# A helical minibinder at the helix and loop of a UPF0102 protein

A proline stands out in one loop of the target, UPF0102 protein B6I18_06520 from Bacteroidota. Its ring restrains the backbone and offers a small nonpolar surface, while a nearby helix mixes leucines with acidic residues. All structures and binding effects described here are computed; none of these binders has been made or tested.

Target sequence: MSKASELGKLGEDIASEFLIKKGFKVIERNWRTGRYEIDIIALDNDTLVFVEVKTRSTDYFIEPELALTKKQQRFIIKAANAYINTHSYDTEARFDIISIVMHPQGKEIKHIDEAFYPYME

Starting binder, 82 residues: QSEEDEEELEELKTLARWLIGIGKHILENGEKDEDLIEFFLRLYSVFMDMIKEGSPHFAPVKDEYKEVFKIASKVLKLAKAQ

Predicted starting complex, target first:
Amino acid sequence: MSKASELGKLGEDIASEFLIKKGFKVIERNWRTGRYEIDIIALDNDTLVFVEVKTRSTDYFIEPELALTKKQQRFIIKAANAYINTHSYDTEARFDIISIVMHPQGKEIKHIDEAFYPYME
Amino acid sequence: QSEEDEEELEELKTLARWLIGIGKHILENGEKDEDLIEFFLRLYSVFMDMIKEGSPHFAPVKDEYKEVFKIASKVLKLAKAQ
């Protein structure tokens, strides 16, 4: 539902703004294929980057690298493959996480590039 | 329906806690941090949108609403003072 995604939408806006300032070109937001979804698809030069956005509080810590289960990683990889095939890309793909951590002094943005790899044995 | 309402309620409570914490920080420091004020107001806009579309299940967070509104009023006054 759109209401349940309002905080998520703000987080994605913040992440998109952050990536643009880093020189990325944002191509897609909330791209869906069946039941799979990718929060942001962007280009870092020639590299196609699939980005998952997480918003959380310092009061309830999970390390950014542990924010995704292996099942969630598989779903993102499947969605990314569908995007690549549908759009006939033959470029390199990368999977990143942007974690927006809320604390009393504001927000902190952690960008984990290459958070996981799609081609492990 | 009820599981979606519970998730929405938890999101609203989380947002309220963030607004209270960030808002208090803005008011305590004395310096006008325009970037942080803008961020607070963006969060507050999301909070208000969720309340306007409100479910009957949001009633249990009423005390948290009062604190958020009190802080937001002060932050808005600070933002307009310039």

The proline is target P104. Each variant makes one substitution in the binder and is compared with the parent, the best design up to that point.

## The binder's first and second helices

R to I at position 42, in helix 2, gives a poorer predicted binder. A long, positively charged side chain becomes a branched hydrocarbon. Neither the starting design nor the variant can be placed reliably on the target, so contacts cannot explain the difference.

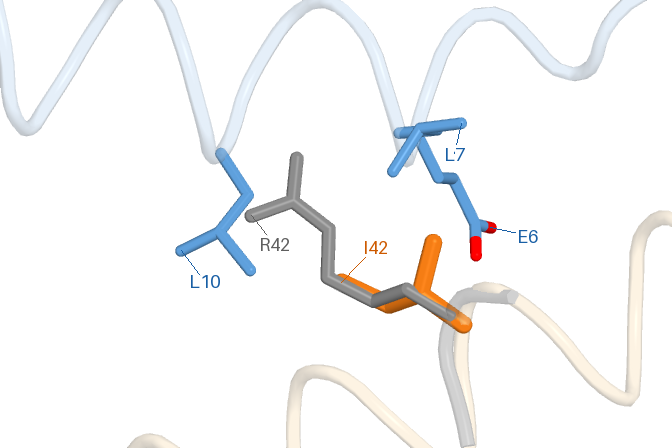
R to I at position 42 near target E6, L7 and L10, with the parent overlaid on the variant's pose (old side chain gray, new orange, target residues blue). Dashes in these pictures mark polar contacts in a single prediction; a bond that most other predictions lack is treated as absent in the text.

H to I at position 25, in helix 1, also makes a poorer predicted binder. The substitution removes a polar ring, but with both poses uncertain, the loss cannot be traced to a contact.

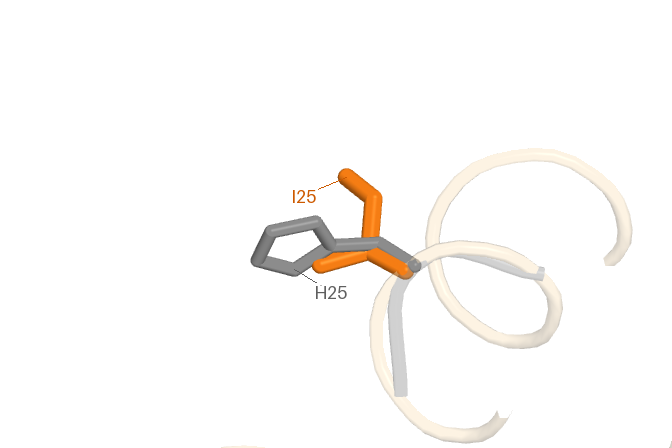
H to I at position 25, with the parent overlaid on the variant's pose and no target residue close enough to draw.

With M to I at position 50, in helix 2, the variant is again a poorer predicted binder. Isoleucine is less flexible than methionine and less suited to a helix, although there is no dependable pose to show whether that matters. The starting design remains the parent.

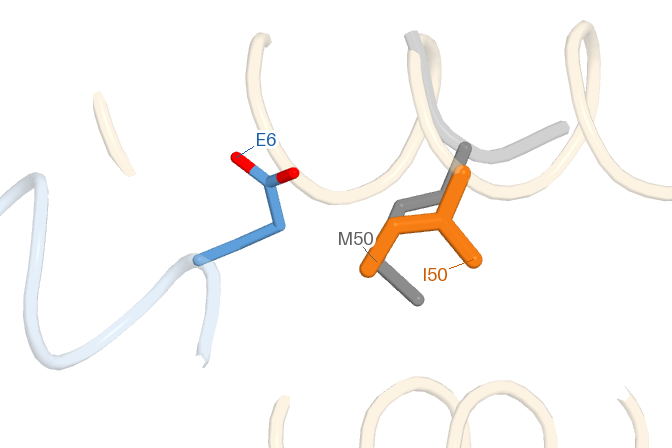
M to I at position 50 near target E6, with the parent overlaid on the variant's pose.

L to I at position 15, in helix 1, yields a better predicted binder. The complex now has a credible pose, in which binder I15 just grazes target L7. Moving the side chain's branch closer to the backbone may adjust how the helix packs, since so light a contact hardly explains the gain. This variant becomes the parent.

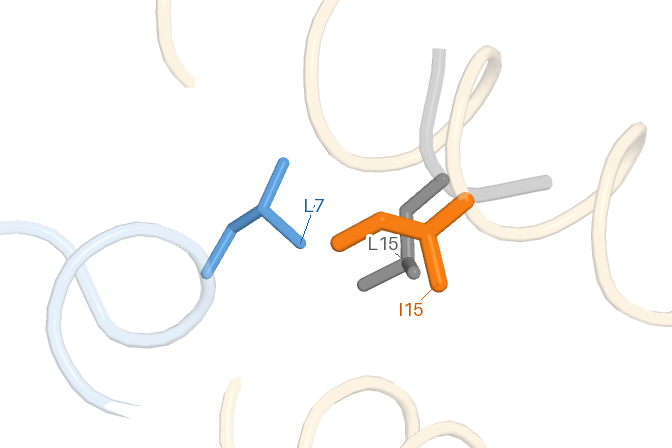
L to I at position 15 beside target L7.

## Facing the proline loop and the target helix

G to V at position 21, in helix 1, produces a poorer predicted binder. The parent's G21 brushes target P104, whereas the variant has no reliable placement. Glycine may permit a close approach to the loop that valine obstructs.

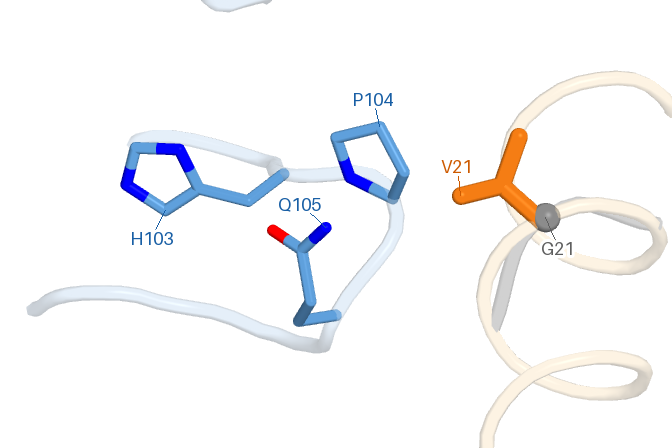
G to V at position 21, overlaid on the parent's pose, near target H103, P104 and Q105.

A far poorer predicted binder results from R to L at position 42. In the parent, R42 lies against target L10 and forms a salt bridge with target E17; with leucine, the pose becomes uncertain. Arginine probably suits this spot because it has both a hydrocarbon stem and a charged tip. Leucine, like the earlier isoleucine, supplies only hydrocarbon.

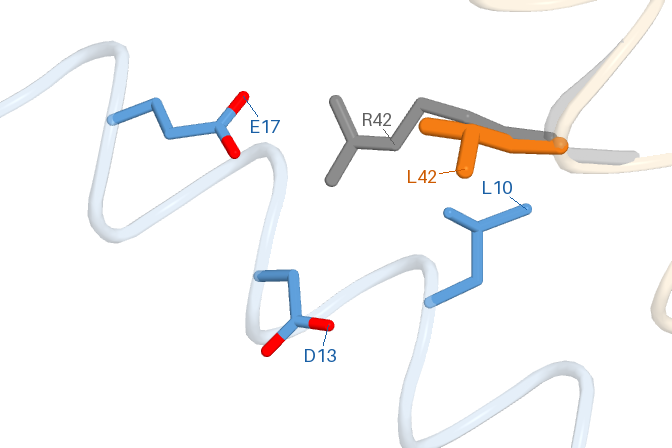
R to L at position 42, overlaid on the parent's pose, near target L10, D13 and E17.

G to K at position 21 makes a far poorer predicted binder. The pose that brings the glycine up to target P104 again gives way to an uncertain one. Lysine and valine differ in chemistry but both add bulk, which suggests a shortage of room.

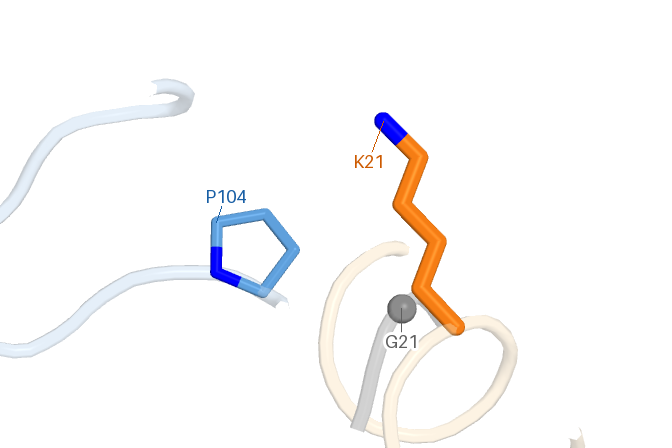
G to K at position 21 near target P104.

With W to L at position 18, in helix 1, the variant is a far better predicted binder. The tryptophan rests against target L7, S57 and M102. Leucine keeps L7 and M102, gives up S57 and reaches H103 and P104 in the target loop.

Contacts shift elsewhere too. Binder E11 now meets target S5 and E6 and hydrogen bonds to the E6 backbone, and binder D49 no longer sits near the like charge of E6. In exchange, binder H25 loses its packing with target Q105, as does binder V46 with target L10. The smaller side chain seems to let the binder settle differently across the site. This variant, carrying I15 and L18, is the new parent.

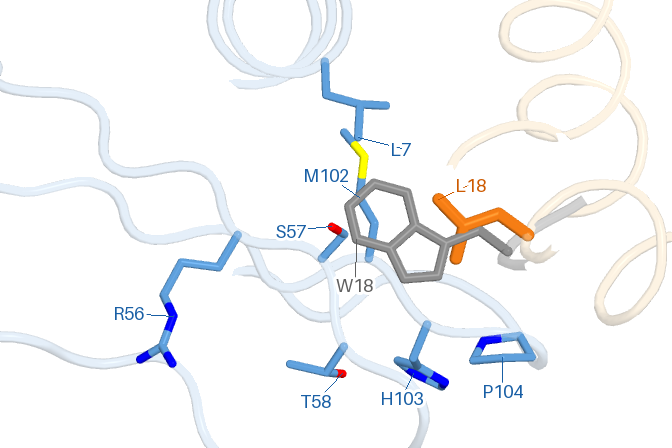
W to L at position 18 among target residues including L7, S57, M102, H103 and P104.

## Around target E6 and Q105

D to K at position 49, in helix 2, leaves predicted binding about the same. The aspartate has no persistent target contact, while lysine forms a salt bridge with target E6. The cost of desolvating the charges and ordering the lysine may offset their attraction. The parent keeps D49.

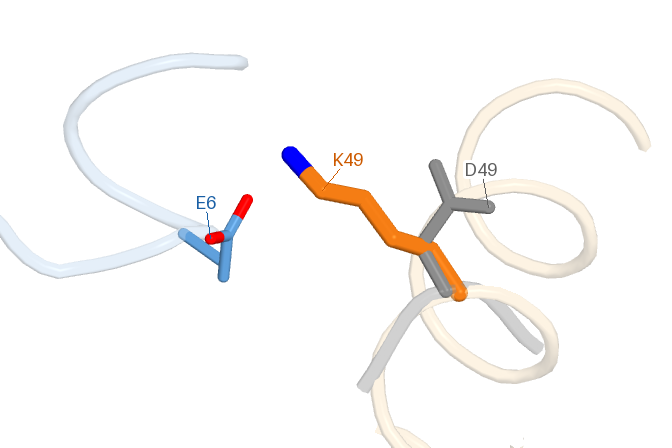
D to K at position 49 beside target E6.

H to I at position 25, now made in the current parent, gives a far poorer predicted binder. Binder H25 only skims target Q105, yet the variant cannot be placed with confidence. Isoleucine is unfavorable here in both backgrounds, perhaps because a polar residue better suits the edge of the loop, but the faint contact does not explain so large a loss.

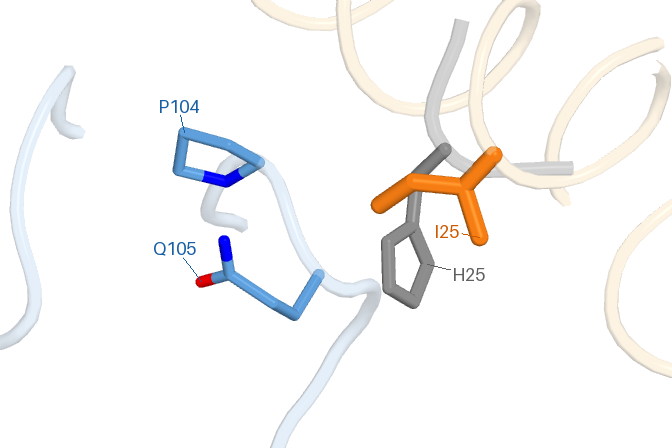
H to I at position 25 near target P104 and Q105.

The variant with V to K at position 46, in helix 2, is a far poorer predicted binder. Valine sits against target E6, and lysine leaves no trustworthy pose. A nearby acid does not guarantee a place for a positive charge: this position probably needs a compact side chain.

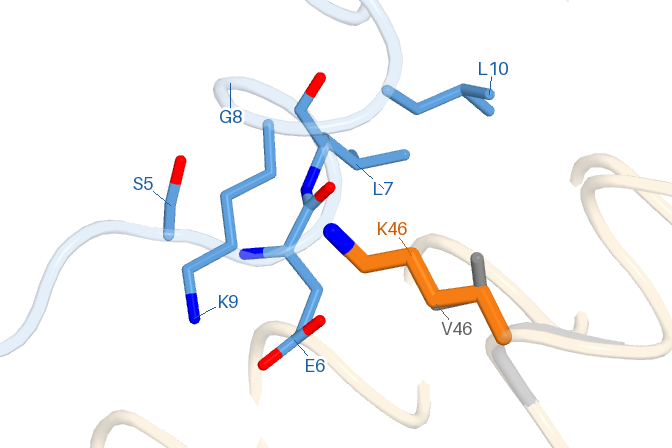
V to K at position 46, overlaid on the parent's pose, near target S5 through L10.

I to H at position 22, in helix 1, likewise yields a far poorer predicted binder. Isoleucine covers target P104, Q105 and G106, and its backbone hydrogen bonds to that of P104. Histidine keeps this bond and adds hydrogen bonds to the P104 and G106 backbones, but no longer nestles against G106. The new bonds may merely replace bonds to water, at the expense of a good nonpolar fit.

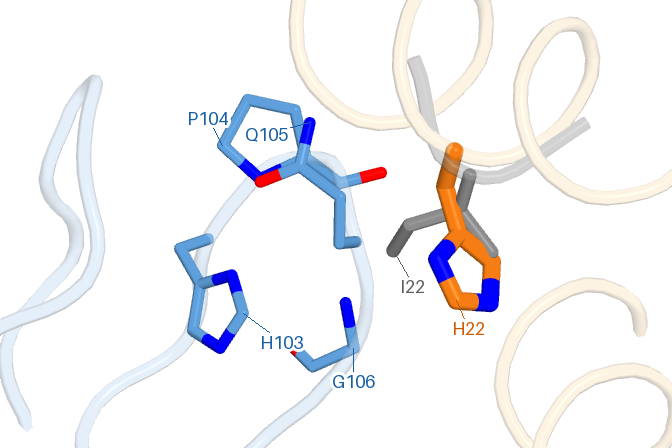
I to H at position 22 beside target H103, P104, Q105 and G106.

## The early turns of helix 1 and the outer surface

After T to E at position 14, in helix 1, the variant is about as good a predicted binder as the parent. Threonine makes glancing contact with target L7 and S57; glutamate leans on S57 and hydrogen bonds to it. Competition from water may cancel the benefit, and the substitution is not carried forward.

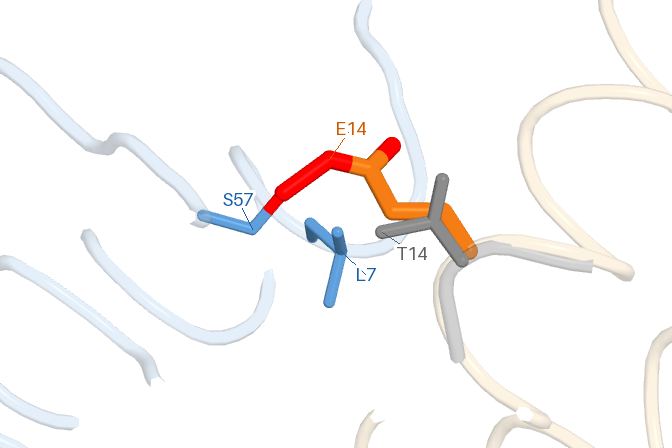
T to E at position 14 near target L7 and S57.

K to Q at position 74, in helix 3, makes little difference to predicted binding. Neither residue consistently touches the target, which plausibly makes the charge dispensable. The parent is retained.

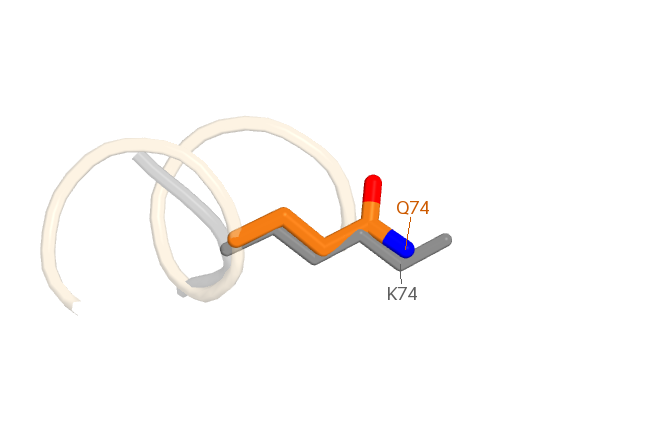
K to Q at position 74, with no target residue close enough to draw.

P to Q at position 56, in helix 2, gives a comparable predicted binder. Replacing proline frees the backbone, but neither side chain has a lasting partner on the target. The parent keeps P56.

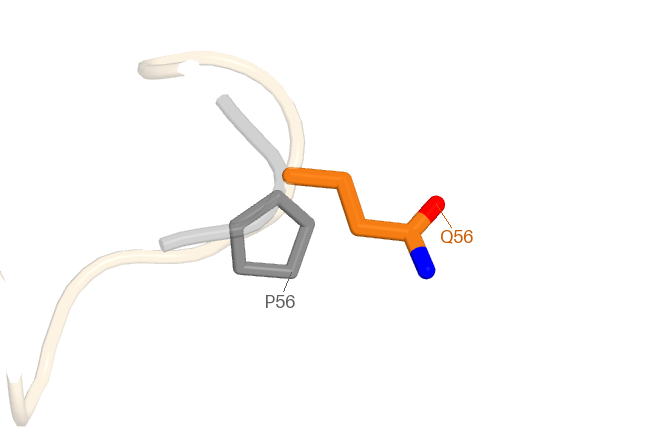
P to Q at position 56, with no target residue near enough to show.

E to L at position 11, in helix 1, produces a far poorer predicted binder. Glutamate lies against target S5 and E6 and hydrogen bonds to the backbones of E6 and L7, whereas leucine contacts only target A4. Binder V46 regains target L10, but binder I15 loses target L7, and binder V46 and M50 both lose target E6. A carboxylate suits the free backbone NH groups at the start of a helix, so E11 probably caps the target helix and holds neighboring contacts in register.

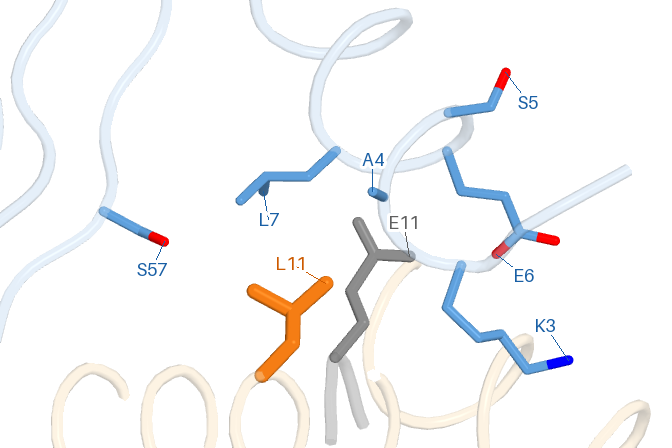
E to L at position 11 near target K3, A4, S5, E6, L7 and S57.

## The whole interface

The best design carries L to I at position 15 and W to L at position 18. It is a far better predicted binder than the starting design, with a confidently modelled interface.

Final sequence: QSEEDEEELEELKTIARLLIGIGKHILENGEKDEDLIEFFLRLYSVFMDMIKEGSPHFAPVKDEYKEVFKIASKVLKLAKAQ

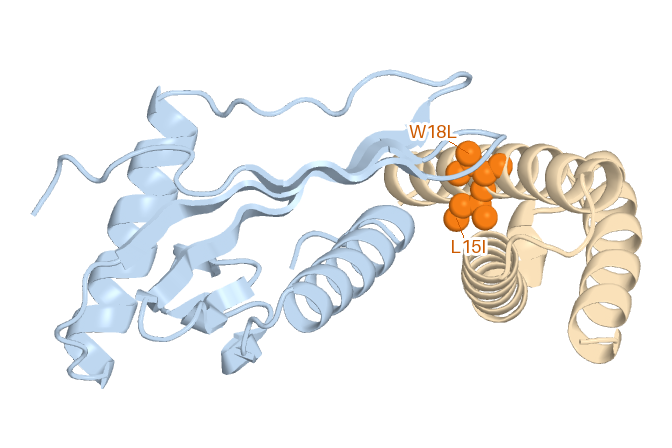
The final complex, with the target pale blue, the binder pale orange and the substituted side chains I15 and L18 as orange spheres.

Along binder helix 1, the predictions favor medium-sized aliphatic side chains: I15 against target L7, L18 spanning L7 and the M102 to P104 stretch, and I22 along the proline loop. They also favor glycine at position 21, histidine over isoleucine at 25, and glutamate at 11 to meet the backbone of the target helix. Binder E8 pairs with target K3, although no variant probes its importance.

On helix 2, they favor arginine at 42, reaching target L10 and E17, and a compact valine at 46 against target E6. Untested positions complete the modelled surface: binder F39 contacts target I14, M102, G106 and K107, binder L43 meets target L10, binder M50 meets target E6, and binder D35 pairs with target K107.

The predictions argue against added bulk at 21, tryptophan at 18, histidine at 22, lysine at 46, and purely nonpolar replacements at 11, 25 or 42. An added salt bridge at 49 or hydrogen bond at 14 brings no clear predicted gain. What this target appears to reward is a close nonpolar fit, flanked by well-placed charged side chains.